# A nanobody against a Burkholderiales cupin

Target, a cupin type-2 domain-containing protein from Burkholderiales: MDVLFTAPAIRLIAQGHGPSQCVPWHSHDNISDAFFCLSGRLRIATRAPDRIVLLDPGDSHTVPPGVAHFVSGEAGRPCEMLIVQGVGAYNYVAE

Starting nanobody: EVQLQASGGGLVQPGGSLRLSCAASGISVGTNVMSWYRQAPGKQREVVATIIVKGVQLYQDSVEGRFTISRDMAKNTVYLQMNSLKPEDTAVYFCNARRLLGESVDYWGQGTQVTVSS

Predicted complex (target, then binder):
Amino acid sequence: MDVLFTAPAIRLIAQGHGPSQCVPWHSHDNISDAFFCLSGRLRIATRAPDRIVLLDPGDSHTVPPGVAHFVSGEAGRPCEMLIVQGVGAYNYVAE
Amino acid sequence: EVQLQASGGGLVQPGGSLRLSCAASGISVGTNVMSWYRQAPGKQREVVATIIVKGVQLYQDSVEGRFTISRDMAKNTVYLQMNSLKPEDTAVYFCNARRLLGESVDYWGQGTQVTVSS
């Protein structure tokens, strides 16, 4: 994980997942996560609403504040992404 | 070989404008993370603006609304339009390219001086 840009209200992160790596279920109280798939296939699961979003390279998806999500490569396969986190104070709420 | 050639710095009065250019070769400005950094005397280098895939632009709070990052894919060039310049914008400005696929690698251009003074 590399943080490429930081400002009080916004972060840009480069993230890679190896086989079976994931970001466990969590949410953010005040920020959104915009995911941009760079390689592989990204799987984003959410709760309330319960949903699975699959991203191919060039696709993007934004998870709003307060929405729990789980991020992995599809089928546990490797992937790479950019994440733009913005509009508020950062926190991480483990679910 | 990756090269980044930054230009367009100078001396301007407060409230003035400058446009910086970063001509890139050996790396695409459209498919990599392109950034402008600045370093004021006695301070650490800080990122000012970044442009990523799909043309998404990110700005440091201190410059948002005054600076605009853009790119010209045909010229493989990134720009920083700086308006409403303030003395605190005085710094050496650097162009950066970050290649992400595979191993992550940074490339830096030479700095260009921007001085905002009465």

The site lies mainly on target β-strands, where hydrophobic L4, F5, I10, L12, A14, F36, L38 and L82 are accompanied by acidic D2 and E80. Every structure and binding outcome here comes from computational prediction rather than measurement.

Each trial mutates the template, meaning the best design so far. Numbering is sequential along each chain, with no antibody scheme, and residues are the nanobody's unless marked as the target's.

## CDR3 and CDR2 on the hydrophobic strands

Trial 1. In CDR3, L100 rests on target L4, A14, L38 and L82. What does L100→V do?

Result: The modelled interface improves, and V100 enters the template. Valine keeps only target A14 and L38, while S104 gains a hydrogen bond to target D2. The shorter side chain may let the loop settle differently.

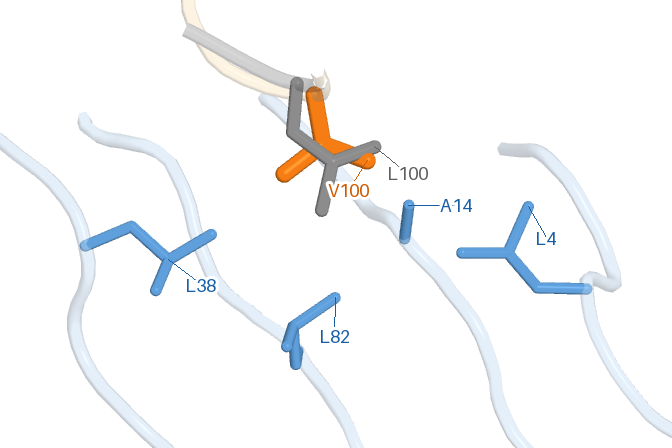
L100→V beside target L4, A14, L38 and L82, with the old side chain gray, the new one orange and the target blue. Here and below, any dashes link polar atoms that lie close in one sampled model; the discussion ignores those that don't recur across predictions.

Trial 2. In CDR2, I52 contacts target L12, F36 and L82, L58 covers target F5, I10 and L12, and Y59 grazes target F5 and A7. How does I52→T + L58→K + Y59→H fare?

Result: It scores far below the template, with no reliable placement. A charged lysine on a hydrophobic patch is a plausible cause, though it is not tested alone.

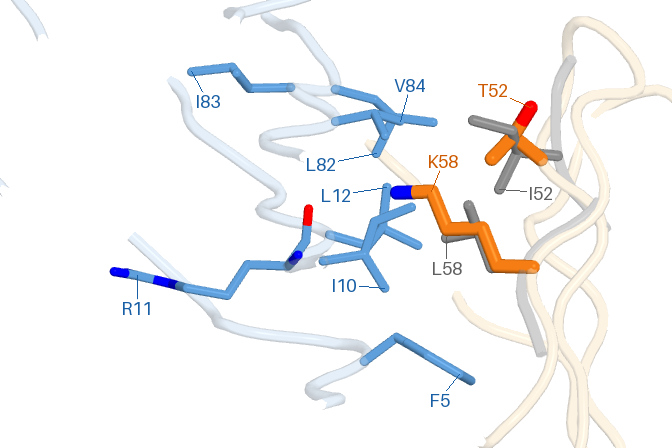
L58→K and I52→T, overlaid on the template's pose near target F5, I10, L12 and L82.

Trial 3. K54 touches target F36 and hydrogen-bonds to target S60, Q57 has no stable partner, and CDR3's R98 meets target L4 and forms a salt bridge with target D2. What follows from K54→F + Q57→I + R98→K?

Result: The variant is expected to be a much weaker binder. Its position is uncertain, so contacts cannot identify the cause.

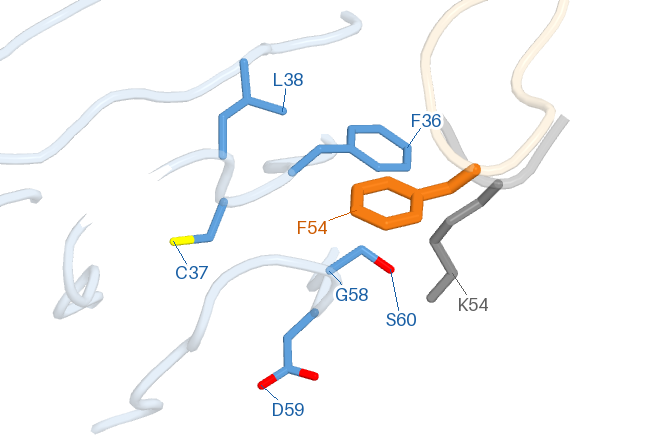
K54→F, overlaid on the template's pose near target F36, L38 and S60.

Trial 4. I52 and K54 both touch target F36, while CDR3's L101 lies against target L38 and E80. What about I52→T + K54→F + L101→T?

Result: It scores about level with the template, which stays. T52 keeps only target L12, F54 spreads over target F36, L38, G58 and L82, and T101 retains leucine's partners. V100 picks up target L82 as V53 loses target F36, so gains and losses may cancel.

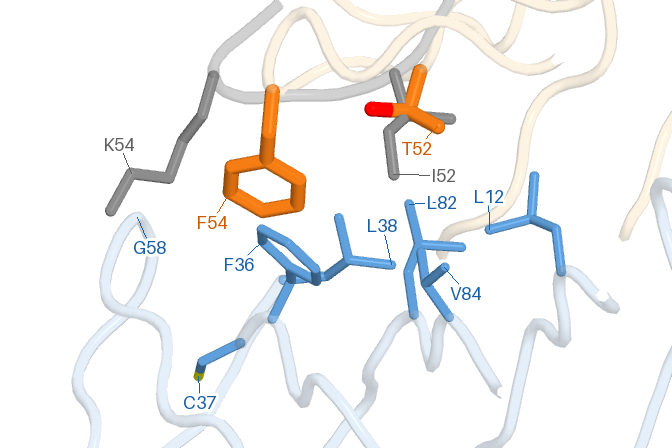
K54→F and I52→T with target L12, F36, L38 and L82.

Trial 5. V56 sits on target F36, V100 on target A14 and L38, and L101 on target L38 and E80. How does V56→W + V100→L + L101→Y compare?

Result: The modelled interface deteriorates sharply, and no dependable pose emerges. All three side chains grow, which suggests crowding.

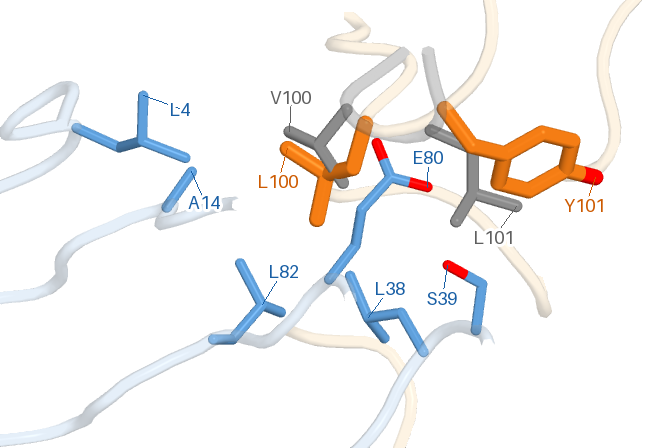
V100→L and L101→Y, overlaid on the template's pose near target A14, L38 and E80.

Trial 6. L58 covers target F5, I10 and L12, Y59 skims the surface, and L101 meets target L38 and E80. What does L58→V + Y59→S + L101→F bring?

Result: The combination is expected to hurt greatly, and the docking is unresolved. Valine may fall short of its patch, or the ring at 101 may fit poorly.

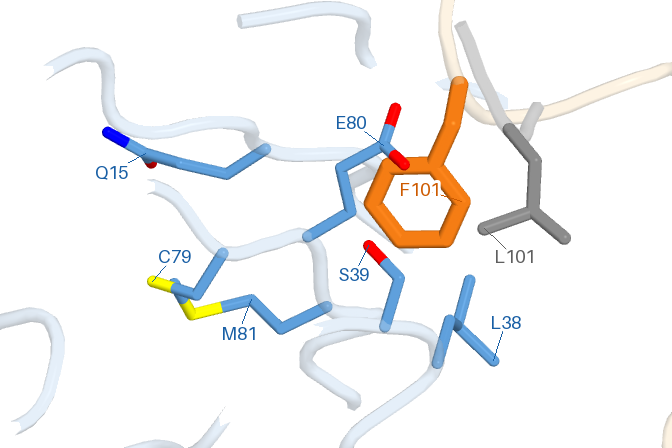
L101→F, overlaid on the template's pose near target L38 and E80.

## The CDR2 tip and target F36

Trial 7. V53 touches target F36 and L38, K54 target F36 and S60, and L101 target L38 and E80. Where does V53→M + K54→L + L101→I land?

Result: It scores below the template, without a trustworthy pose. Leucine may give up lysine's hydrogen bond for too little packing, but the mutations cannot be separated.

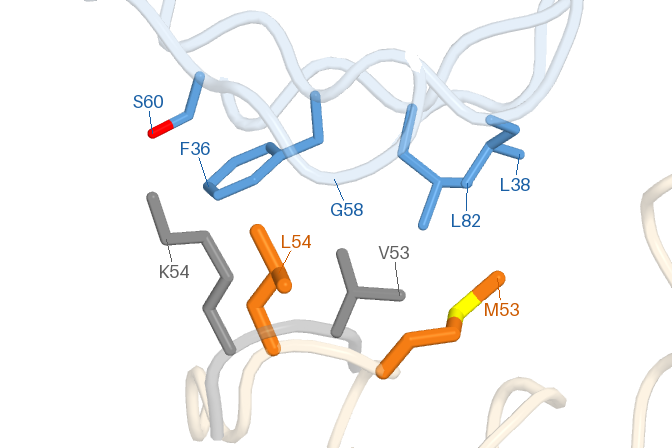
V53→M and K54→L with target F36, L38 and S60.

Trial 8. V53 and K54 have those same partners, and S104 hydrogen-bonds to target D2. What happens with V53→M + K54→F + S104→R?

Result: The variant is expected to be a stronger binder and becomes the template. M53 reaches target L38 and L82, F54 covers target F36, L38 and G58, and R104 forms a salt bridge with target D2. Broader hydrophobic packing and charge pairing may both contribute.

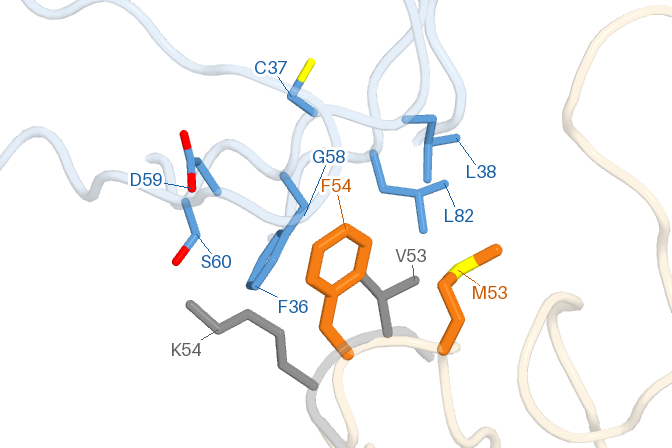
K54→F and V53→M with target F36, L38, G58 and L82.

Trial 9. F54 now spans target F36, L38 and G58. What is the effect of F54→I?

Result: The mutation is expected to hurt. Isoleucine reaches only target F36, suggesting that the ring's breadth matters beyond hydrophobicity alone.

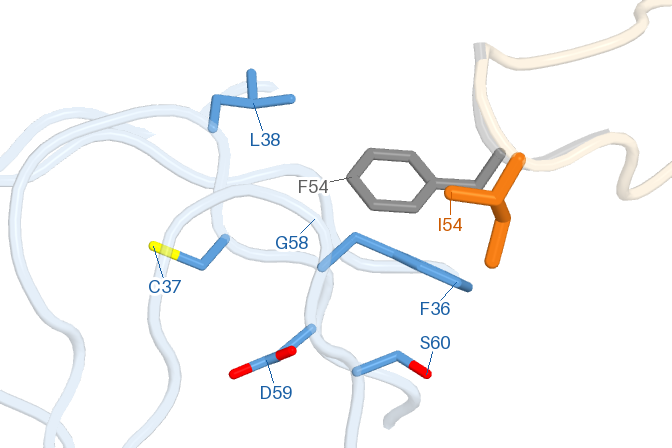
F54→I with target F36, L38 and G58.

## Around target F5 and D2

Trial 10. CDR2's T50 leans on target F5, Y59 brushes target F5 and A7, and L101 contacts target L38 and E80. How does T50→G + Y59→N + L101→F perform?

Result: It scores far below the template and cannot be placed with confidence. Glycine removes a contacting side chain, and an aromatic at 101 is again a suspect.

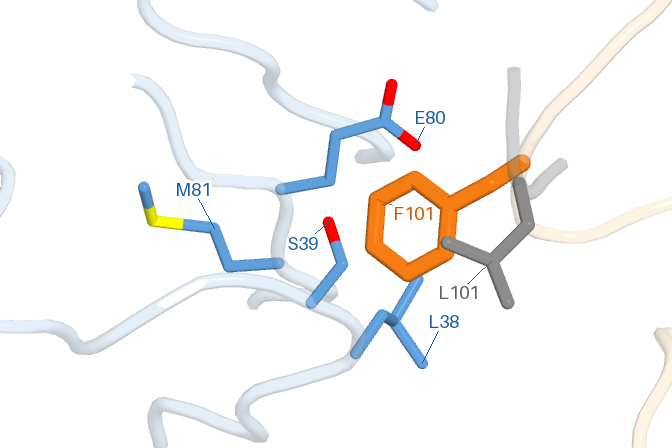
L101→F, overlaid on the template's pose near target L38, S39 and E80.

Trial 11. M53 contacts target L38 and L82, R98 rests on target L4, and R104 pairs with target D2. What comes of M53→L + R98→H + R104→E?

Result: The modelled interface deteriorates severely, leaving no credible pose. Repulsion between E104 and target D2 is a likely contributor.

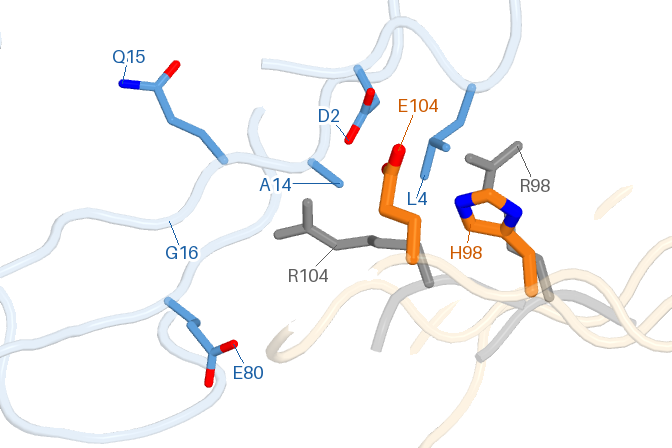
R104→E and R98→H with target D2 and L4.

Trial 12. L58 lies on target F5, I10 and L12, V100 on target A14, and L101 on target L38 and E80. What does L58→Y + V100→I + L101→F change?

Result: A much weaker binder is expected, with uncertain docking. The added bulk may be hard to accommodate against the strands.

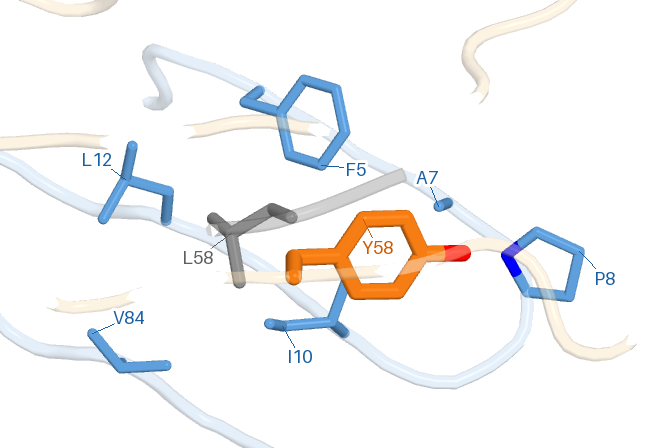
L58→Y with target F5, I10 and L12.

## The loops across target L38, E80 and D2

Trial 13. F54 covers target F36, L38 and G58, Y59 grazes target F5 and A7, and the G102 backbone hydrogen-bonds to target E80. How does F54→G + Y59→R + G102→P fare?

Result: It scores below the template. G54 and P102 make no lasting contact, and R59 remains peripheral. M53 trades target L82 for target F36 and G58, and framework Q60 gains target F5. These shifts apparently cannot replace the ring and the hydrogen bond, which proline has no backbone NH to donate.

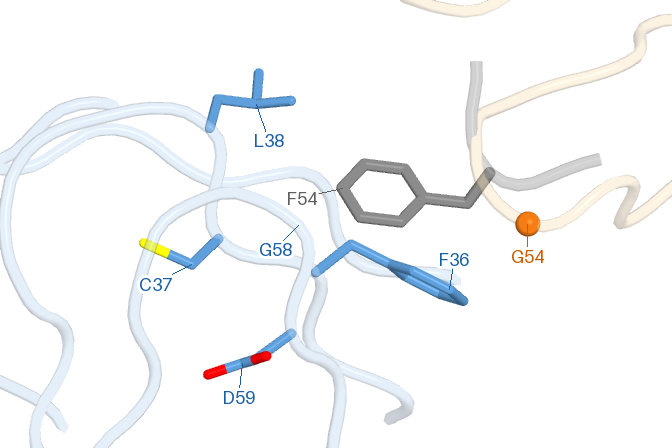
F54→G with target F36, L38 and G58.

Trial 14. R104 makes a salt bridge with target D2. What does R104→Y do?

Result: The modelled interface deteriorates. Tyrosine still touches target D2 but offers no positive charge, suggesting that the charge pair matters.

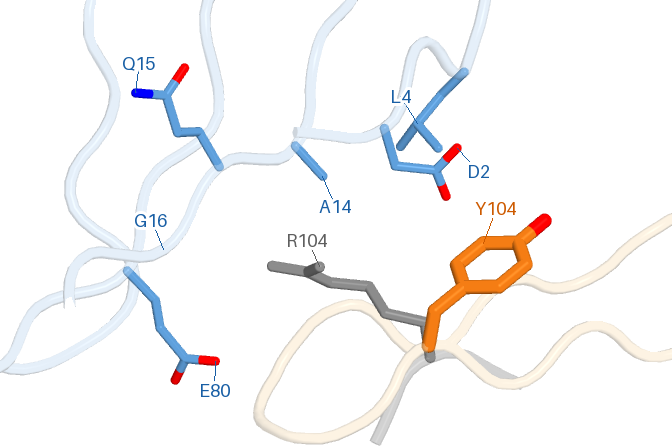
R104→Y with target D2 and L4.

Trial 15. I52 contacts target L12, F36 and L82, F54 contacts target F36, L38 and G58, and Y59 is marginal. What about I52→L + F54→I + Y59→F?

Result: These mutations are expected to hurt badly, and no reliable pose is found. F54→I is already unfavorable alone, and altered branching at 52 may add to the cost.

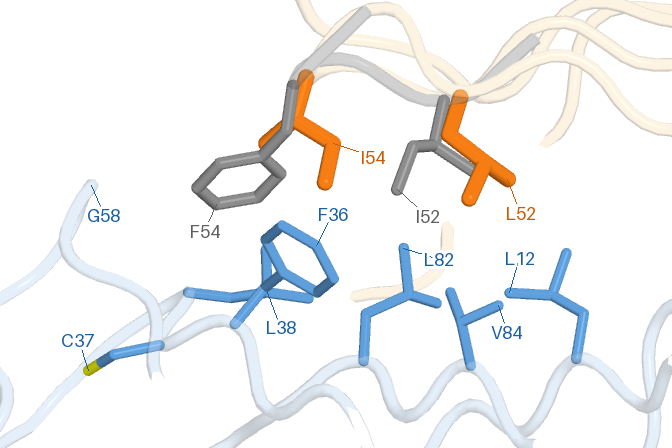
F54→I and I52→L with target L12, F36, L38 and L82.

Trial 16. I52 touches target L12, F36 and L82, R98 target L4, and L101 target L38 and E80. How does I52→T + R98→K + L101→T compare?

Result: It scores above the template and replaces it. T52 keeps target L12 and L82, K98 and T101 retain their predecessors' partners, and F54 gains target L82. Smaller neighbors may let the ring settle, although no mutation is isolated. Both threonines accompany F54 without gain in trial 4, so context probably matters.

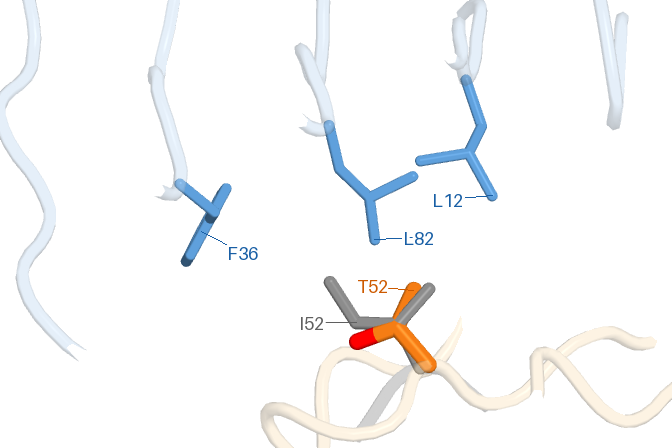
I52→T with target L12, F36 and L82.

## The whole interface

The best design comes from trial 16 and carries I52→T + V53→M + K54→F + R98→K + L100→V + L101→T + S104→R. It scores far above the start, and its predicted interface is moderately confident.

Final nanobody: EVQLQASGGGLVQPGGSLRLSCAASGISVGTNVMSWYRQAPGKQREVVATITMFGVQLYQDSVEGRFTISRDMAKNTVYLQMNSLKPEDTAVYFCNAKRVTGERVDYWGQGTQVTVSS

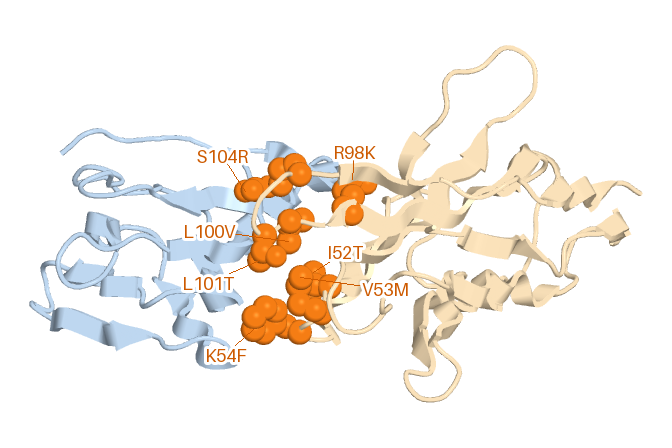
The final complex, with the target pale blue, the nanobody pale orange and the mutated side chains as orange spheres.

The predictions favor hydrophobic coverage from CDR2: phenylalanine at 54 across target F36, L38, G58 and L82, with M53 and V56 alongside, and L58 on target F5, I10 and L12. V47 and T50 also cover target F5, while Q60 hydrogen-bonds to the backbone of target T6. In CDR3, they favor compact valine at 100, a backbone at 102 that can bond to target E80, and a positive side chain at 104 facing target D2. Threonines at 52 and 101 and lysine at 98 are supported only as a group.

The predictions disfavor losing the ring at 54 or the positive charge at 104. Replacing L58 or placing an aromatic at 101 also looks risky, though that evidence comes entirely from combined mutations.